# Substitutions in a minibinder against an HTH marR-type domain-containing protein

The target was an HTH marR-type domain-containing protein, possibly a single domain of it, with the sequence: MHYSERLLGYVKRAEQTTQAAKERVLREFAMTPAQQSALAVLSDHDGITAAELARRCAVTPQTMNSTLGRLEQRGLIERRPHPLHGTLIEIRLTAEGAELFARADARVAHLDERLARPLSAQEVATLKTLLDKVAEAARSEPEGS

The starting design was a minibinder of 63 residues: SNEEMIETLLRPIRRMLRALNEADDEAARRNRHGGGNKEAEERAYEARRAMRRFLRALLRALA

Co-folded model of the target and the binder:
């Protein structure tokens, strides 16, 4: 089997092409994928630390600190001491950040709908299940050799 | 217009989000002076977190 016909080849091309489409949509909002990911987690998990945010976004603490600095500069997040545990610093969306994320997410959802349009609802559900199986198999591989 | 209607709905949501953050600031000031009912403050903090999550869900629905 030619390497481009392997399962890995299909996954790579799908990820690359869909990511490029998502980046084009996010450009309207001056938003990078890293910024979008951080805002998405903050939209779901009010008042978490930068360390927890980095873990959820699967990036290093240094990378997250850089991303948060840019978001704070844009007024999209803020750092606040925990009201009851003052040594703990929480990261929160501002109203502006929540609104920008909501608009960007709506545009990504429209893109997602267009990408799914050639597929039936059953095909979408099956594809999600199959991709989850592949991802689990990949996570089960040894990290080192 | 549709944009004007959406903006009219967004203004109170923005105001509420800012007010919830200001309430956390007031709670932090109270807590720095020590004392108070920690259980009641924790419940109020969690209620504000839940309300912020709800308001964000409304923003997503309007977008």
């Amino acid at each position: 089997m030619h390497y481009s016909e392997r399962l890995l080849g299909y996954v790579k091309r799908a990820e690359q092409t869909t990511q490029a489409a998502k980046e084009r949509v996010l450009r309207e909002f001056a938003m990078t994928p890293a910024q979008q990911s951080a805002l998405a987690v903050l939209s779901d998990h009010d008042g978490i630390t930068a360390a927890e945010l980095a873990r959820r976004c699967a990036v290093t603490p240094q990378t997250m600190n850089s991303t948060l600095g840019r978001l704070e500069q844009r007024g999209l997040i803020e750092r606040r001491p925990h009201p009851l545990h003052g040594t703990l610093i929480e990261i929160r969306l501002t109203a502006e950040g929540a609104e920008l994320f909501a608009r960007a997410d709506a545009r990504v959802a429209h893109l997602d709908e267009r990408l799914a349009r050639p597929l039936s609802a059953q095909e979408v559900a099956t594809l999600k299940t199959l991709l989850d199986k592949v991802a689990e198999a990949a996570r089960s591989e040894p990290e080192g050799s | 217009s549709n944009e004007e209607m959406i903006e009219t709905l967004l203004r109170p949501i923005r105001r509420m989000l800012r007010a919830l953050n200001e309430a956390d600031d007031e709670a932090a000031r109270r807590n720095r002076h020590g004392g108070g009912n920690k259980e009641a403050e924790e419940r109020a903090y969690e209620a504000r977190r839940a309300m912020r999550r709800f308001l964000r869900a409304l923003l997503r629905a309007l977008a």

The site combined a target loop bearing His82, Pro83 and Leu84, neighboring strands presenting Glu78, Arg80, Glu90 and Arg92, an acidic stretch from Ser43 to Asp46, and a helix face from Ala95 to Ala102. The binder's first helix ran from that face across the strands to the loop, and its second returned past the acidic stretch. Nothing was measured experimentally, so all structures and effects on binding are computational predictions. Every substitution was made in the binder, and each variant was built from and compared with the best design so far.

1. Asn21 to Gly, Arg53 to Lys and Leu59 to Tyr were together predicted to diminish binding. Asn21 had hydrogen-bonded to target Glu78 and Arg92, Leu59 had rested against target Ala98 and Glu99, and Arg53 had only grazed target Asp44. The variant could not be placed reliably on the target. Glycine may have loosened the helix, or tyrosine crowded the interface, but their effects could not be separated.

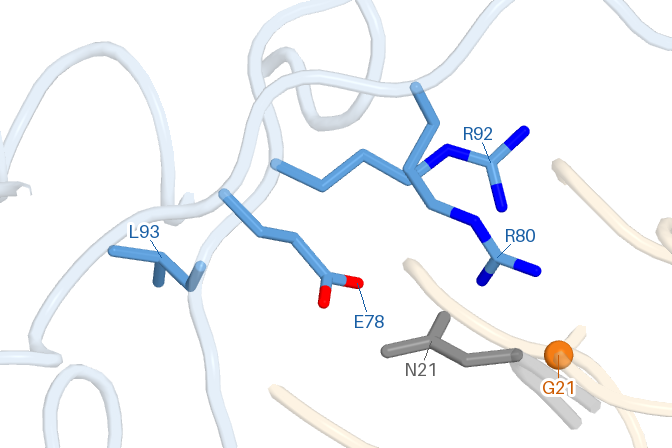
Asn21 to Gly, with the old side chain in gray, the new residue in orange, and target Glu78, Arg80, Arg92 and Leu93 in blue. Here and below, any dashes link polar atoms that lie close in one sampled model; the text goes by what most predictions agree on, which may be fewer bonds.

2. With Tyr45 to Trp, predicted binding was weaker. On the second helix, the tyrosine had lain against target His82 and Pro83 and hydrogen-bonded to target Glu90. Tryptophan extended the packing to target Leu84 but gave up the hydrogen bond, which suggests that the larger ring did not repay the lost polar contact in this design.

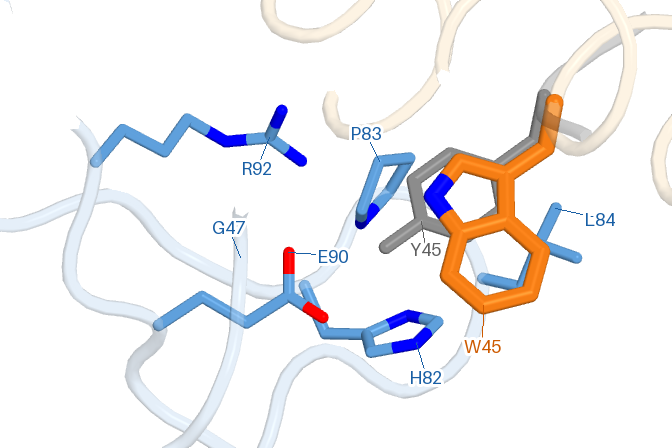
Tyr45 to Trp beside target His82, Pro83, Leu84 and Glu90.

3. Asn21 to Ala left predicted affinity about the same. The side-chain hydrogen bonds to target Glu78 and Arg92 disappeared, while the residue's backbone still bonded to target Arg80. New hydrogen bonds elsewhere, including one from binder Glu42 to target His85, may have compensated. The starting design was retained.

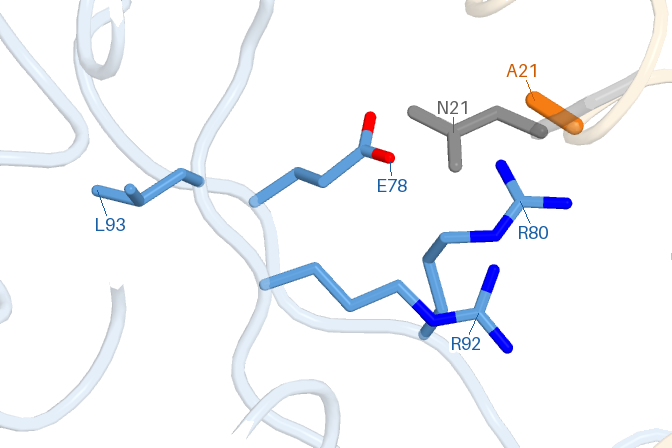
Asn21 to Ala near target Glu78, Arg80 and Arg92.

4. Arg14 to His was computed to be neutral. On the first helix, histidine preserved the packing against target Ala95 and Glu99 and replaced the salt bridge to Glu99 with a hydrogen bond. Binder Arg18 gained a salt bridge to target Glu96, so one charge pair may have stood in for another.

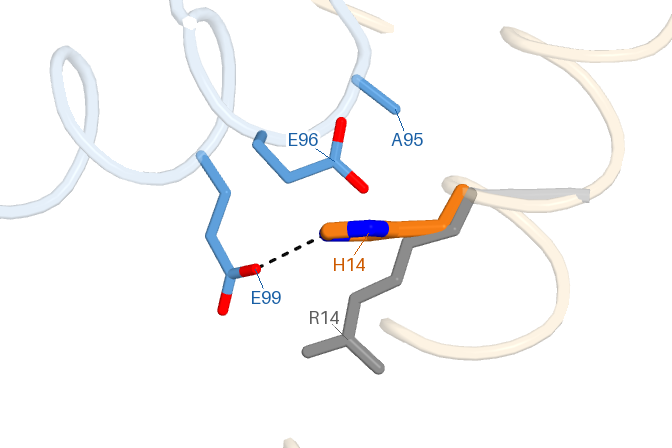
Arg14 to His with target Ala95, Glu96 and Glu99.

5. The variant combining Arg14 to Met, Glu41 to Asn and Arg52 to Tyr was predicted to bind much more weakly. Arg14 and Arg52 had formed salt bridges with target Glu99 and Asp46, respectively, and Glu41 had touched target Leu84. No dependable model of the new complex emerged. Removing positive charge opposite both acidic patches was a plausible cause, though no single substitution could be blamed.

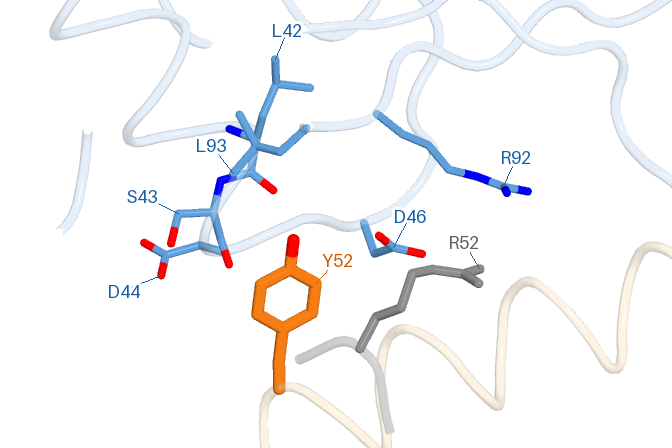
Arg52 to Tyr, overlaid on the earlier design's pose, near target Asp44, Asp46 and Arg92.

6. Glu22 to Lys, Asp24 to Phe and Tyr45 to Phe were computed to be unfavorable as a set. Glu22 had made no lasting contact, whereas Asp24 had paired with target Arg92 and Tyr45 with target Glu90. Phenylalanine can supply neither polar interaction, which may have mattered, but the variant's placement was too uncertain to tell.

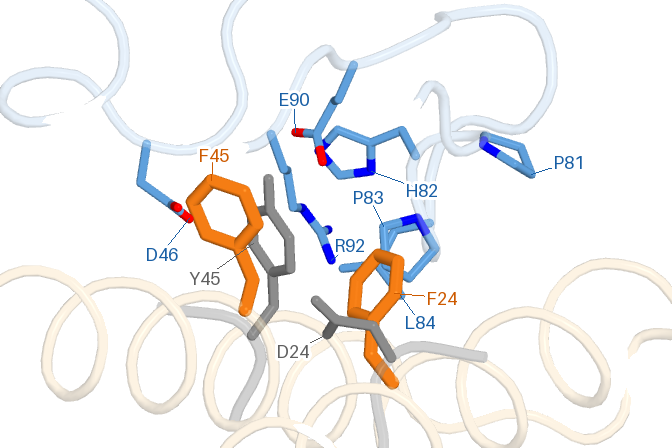
Tyr45 to Phe and Asp24 to Phe, overlaid on the earlier design's pose, with target His82, Pro83, Glu90 and Arg92.

7. Leu59 to Gln made little difference to predicted binding. Near the end of the second helix, packing against target Ala98 and Glu99 gave way to a hydrogen bond with Glu99. Elsewhere, binder Arg52 lost its salt bridge to target Asp46, while binder Arg56 gained a hydrogen bond to the backbone of target Leu93. Gains and losses apparently balanced.

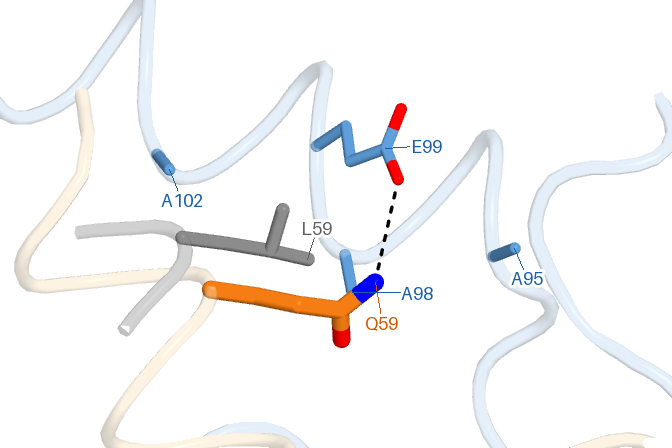
Leu59 to Gln beside target Ala98, Glu99 and Ala102.

8. Predicted affinity held steady with Arg14 to Asn, Glu42 to Asp and Arg60 to Ile. The shorter Asn14 lost the salt bridge to target Glu99, and Asp42 scarcely reached target Leu84. Ile60 kept contact with target Ala102 and traded a hydrogen bond to target Ser43 for packing against target Phe101, a nonpolar contact that may have offset the losses.

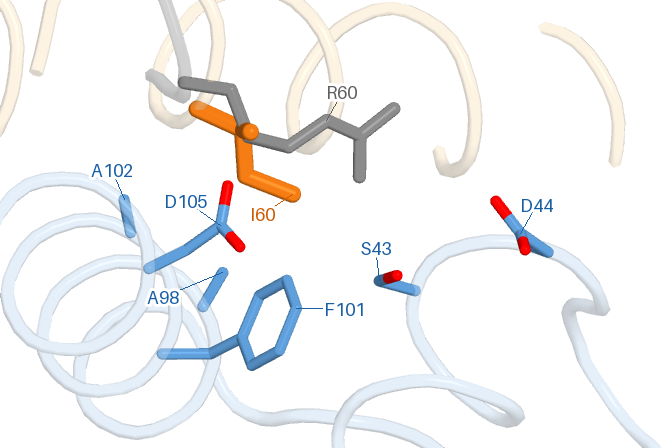
Arg60 to Ile with target Ser43, Phe101 and Ala102.

9. Asn31 to Phe had essentially no computed effect on binding. Late in the first helix, asparagine had hydrogen-bonded to the backbone of target Pro83 and leaned on target Leu84. Phenylalanine kept only the Leu84 contact, so the hydrogen bond appeared replaceable here.

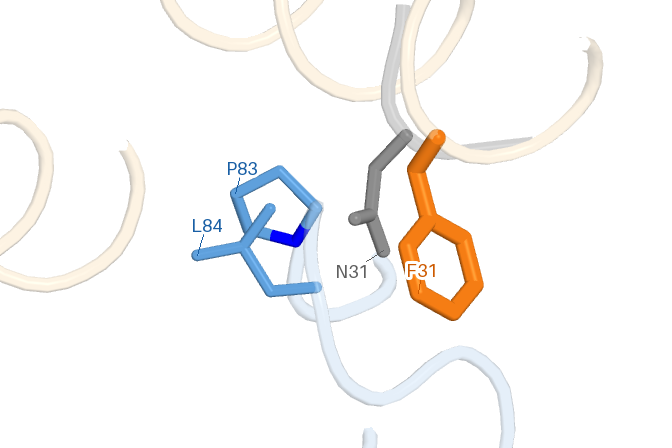
Asn31 to Phe next to target Pro83 and Leu84.

10. A variant carrying Ala28 to Val, Glu42 to Ile and Arg53 to Phe was predicted to bind about as tightly as before. Val28 reached target Pro81 as well as Pro83, Ile42 stayed against target Leu84, and Phe53 merely brushed target Ser43 and Asp44. The added hydrophobic surface brought no evident benefit, and the starting design remained the best design so far.

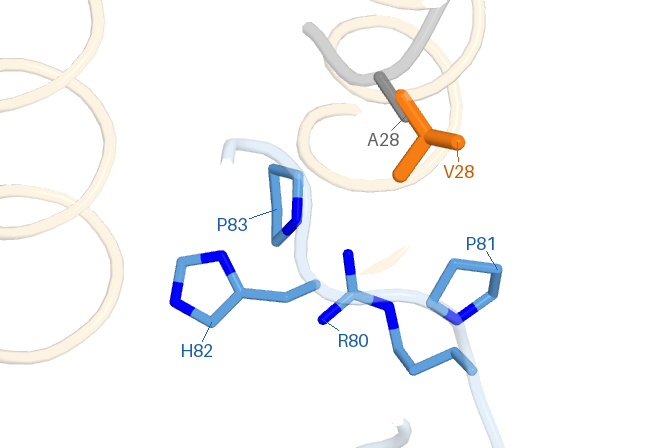
Ala28 to Val near target Pro81 and Pro83.

11. Leu10 to Arg, Arg14 to Val and Arg53 to Gln were together predicted to boost binding greatly. Leu10 had hardly reached target Glu99, but Arg10 packed against it and took over the salt bridge from position 14, where valine made only slight contact. Gln53 hydrogen-bonded to the backbone of target Asp44, and binder Arg18 paired with target Glu96. Binder Asn21 exchanged its bonds to target Glu78 and Arg80 for closer contact with target Arg92, which lost its salt bridge to binder Asp24. The gain may have come from this broad resettling and could not be assigned to one substitution. All three were carried forward.

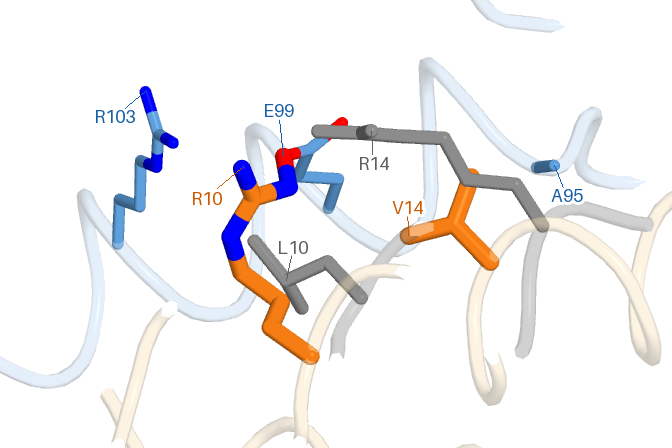
Arg14 to Val and Leu10 to Arg with target Ala95, Glu99 and Arg103.

12. When Tyr45 to Trp was made in this background, predicted affinity increased. The tyrosine now lay against target His82, Pro83 and Leu84 without bonding to target Glu90. Tryptophan kept that packing and also reached target Asp46, while binder Gln53 gained a hydrogen bond to the backbone of target Ser43. Unlike in variant 2, there was no Glu90 bond to sacrifice, which probably let the larger ring pay off. This became the best design so far.

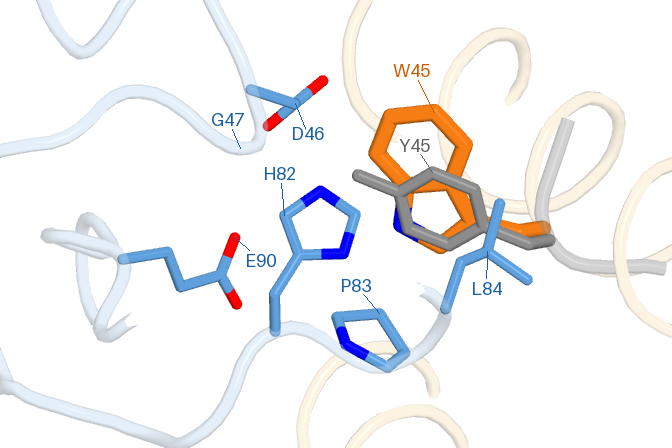
Tyr45 to Trp among target Asp46, His82, Pro83 and Leu84.

13. Ala28 to Gly left predicted binding roughly unchanged. Alanine had rested on target Pro81, whereas glycine only skimmed target Pro83. The methyl group seemed to contribute little, and the substitution was not kept.

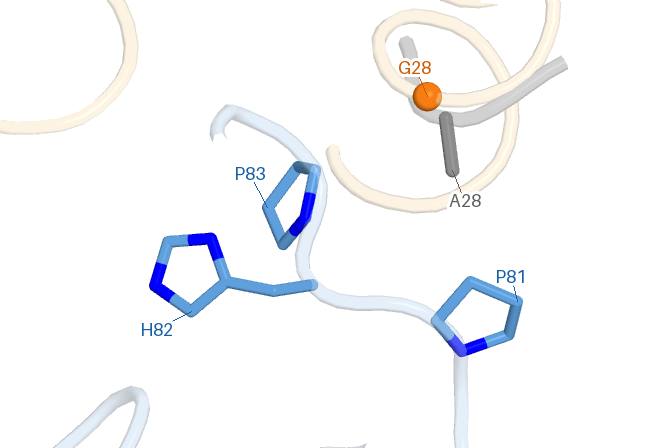
Ala28 to Gly beside target Pro81, His82 and Pro83.

14. Arg18 to Ala, Gln53 to Glu and Ala63 to Val were computed to be strongly unfavorable together. Ala18 lost the salt bridge to target Glu96. Glu53 lost the hydrogen bond to the backbone of target Ser43 and lay against target Asp46, while Val63 preserved the contacts with target Ala102 and Arg103. Binder Asn21 also shifted back toward target Glu78 and Arg80. A lost charge pair and a new carboxylate beside an acidic patch were both likely contributors, but neither was tested alone.

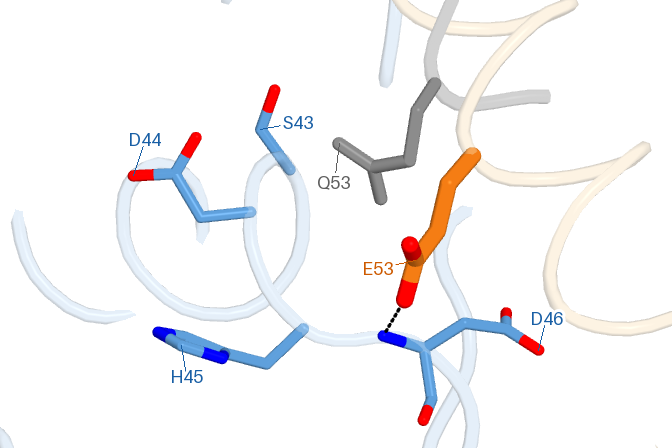
Gln53 to Glu near target Ser43, Asp44 and Asp46.

15. With Glu41 to Asn, predicted affinity stayed about level. Both side chains made only glancing contact with target Leu84, as might be expected at a tolerant edge of the interface. Glu41 was retained.

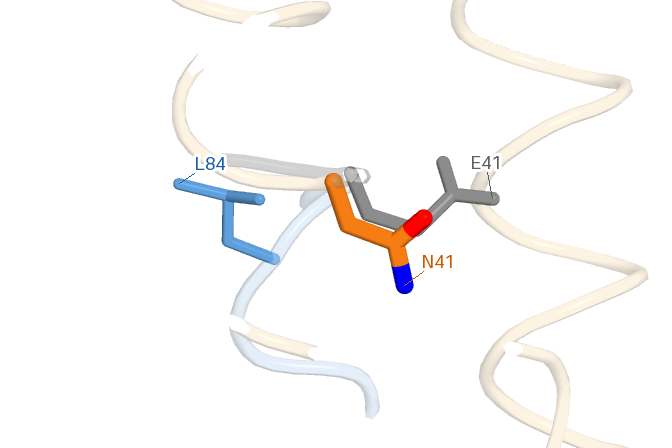
Glu41 to Asn with target Leu84.

16. Asn31 to Ile was predicted to diminish binding. Isoleucine packed against target Pro83 and Leu84 but lost the hydrogen bond to the Pro83 backbone. Binder Asp24 also lost contact with target Pro83, and binder Trp45 with target Asp46. Because phenylalanine had shed the same hydrogen bond harmlessly in variant 9, that loss alone was an incomplete explanation. The branched shape of isoleucine or the changed background may have mattered.

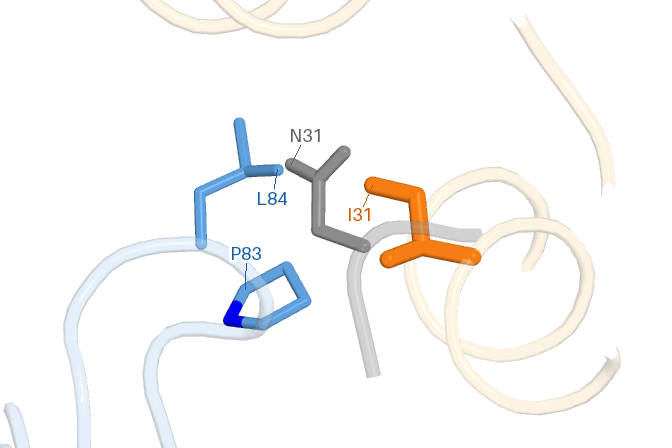
Asn31 to Ile beside target Pro83 and Leu84.

17. With Val14 to Tyr, Asp25 to Trp and Asn31 to Ile, predicted affinity decreased sharply. Asp25 had formed salt bridges with target Arg80 and Arg92, and Val14 had lightly touched target Ala95 and Glu99. The new contacts were unknown because no trustworthy arrangement was found. Ile31 had already been computed to be unfavorable alone, and replacing an acid between two arginines with a bulky ring may have added to the cost.

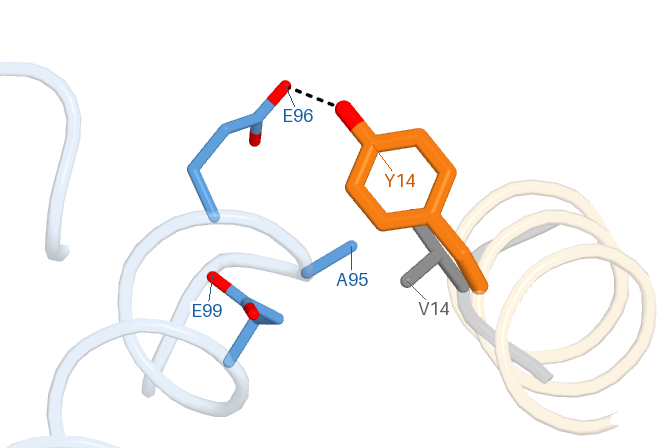
Val14 to Tyr near target Ala95, Glu96 and Glu99.

18. Arg56 to Ile made predicted binding much weaker. From the second helix, arginine had formed a salt bridge with target Asp46, hydrogen-bonded to the backbones of target Leu42 and Ser43, and packed against target Ser43 and Leu93. Isoleucine retained only the Ser43 packing. As the sole substitution, it implied that this part of the site needed arginine's combination of reach, charge and hydrogen-bond donors.

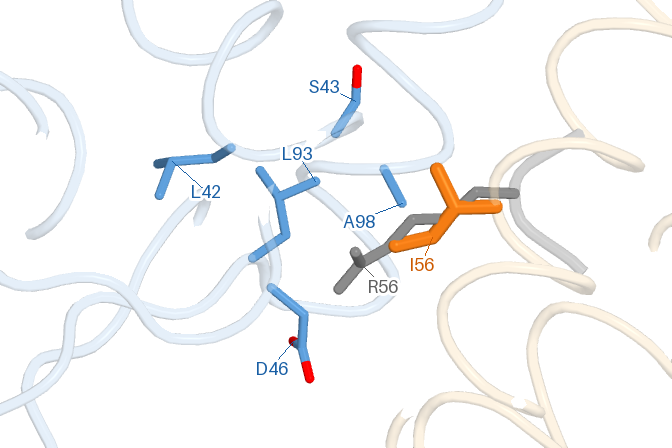
Arg56 to Ile with target Leu42, Ser43, Asp46 and Leu93.

The best design overall was variant 12, which carried Leu10 to Arg, Arg14 to Val, Tyr45 to Trp and Arg53 to Gln. Its interface was modelled with confidence, and it was predicted to bind far more tightly than the starting design.

Its sequence was: SNEEMIETLRRPIVRMLRALNEADDEAARRNRHGGGNKEAEERAWEARRAMRQFLRALLRALA

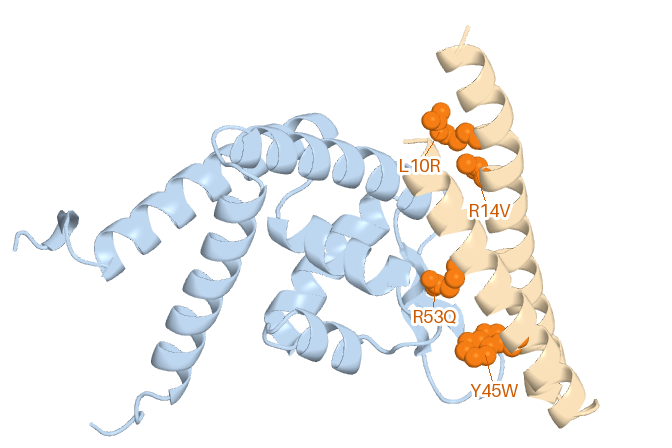
The final complex, with the target in pale blue, the binder in pale orange, and side chains that differ from the start as orange spheres.

For this target, the predictions favored a second helix that met the Ser43 to Asp46 stretch with positive charge and hydrogen-bond donors. Binder Arg56 had the clearest individual support, with Arg52 and a neutral Gln53 alongside it. Position 45 favored a broad aromatic ring against the target's His82 to Leu84 loop, although tryptophan surpassed tyrosine only once the bond to target Glu90 was already absent.

On the first helix, the predictions favored complementary charges, with Arg10 facing target Glu99, Arg18 facing target Glu96, and Asp25 facing target Arg80 and Arg92, though this evidence came from combined substitutions. Binder positions 28, 41 and 42 appeared tolerant. The predictions argued against isoleucine at 31 or 56 and, less directly, against an acid at 53 or aromatic rings in place of salt-bridging residues. Extra hydrophobic bulk alone was seldom enough to improve predicted binding.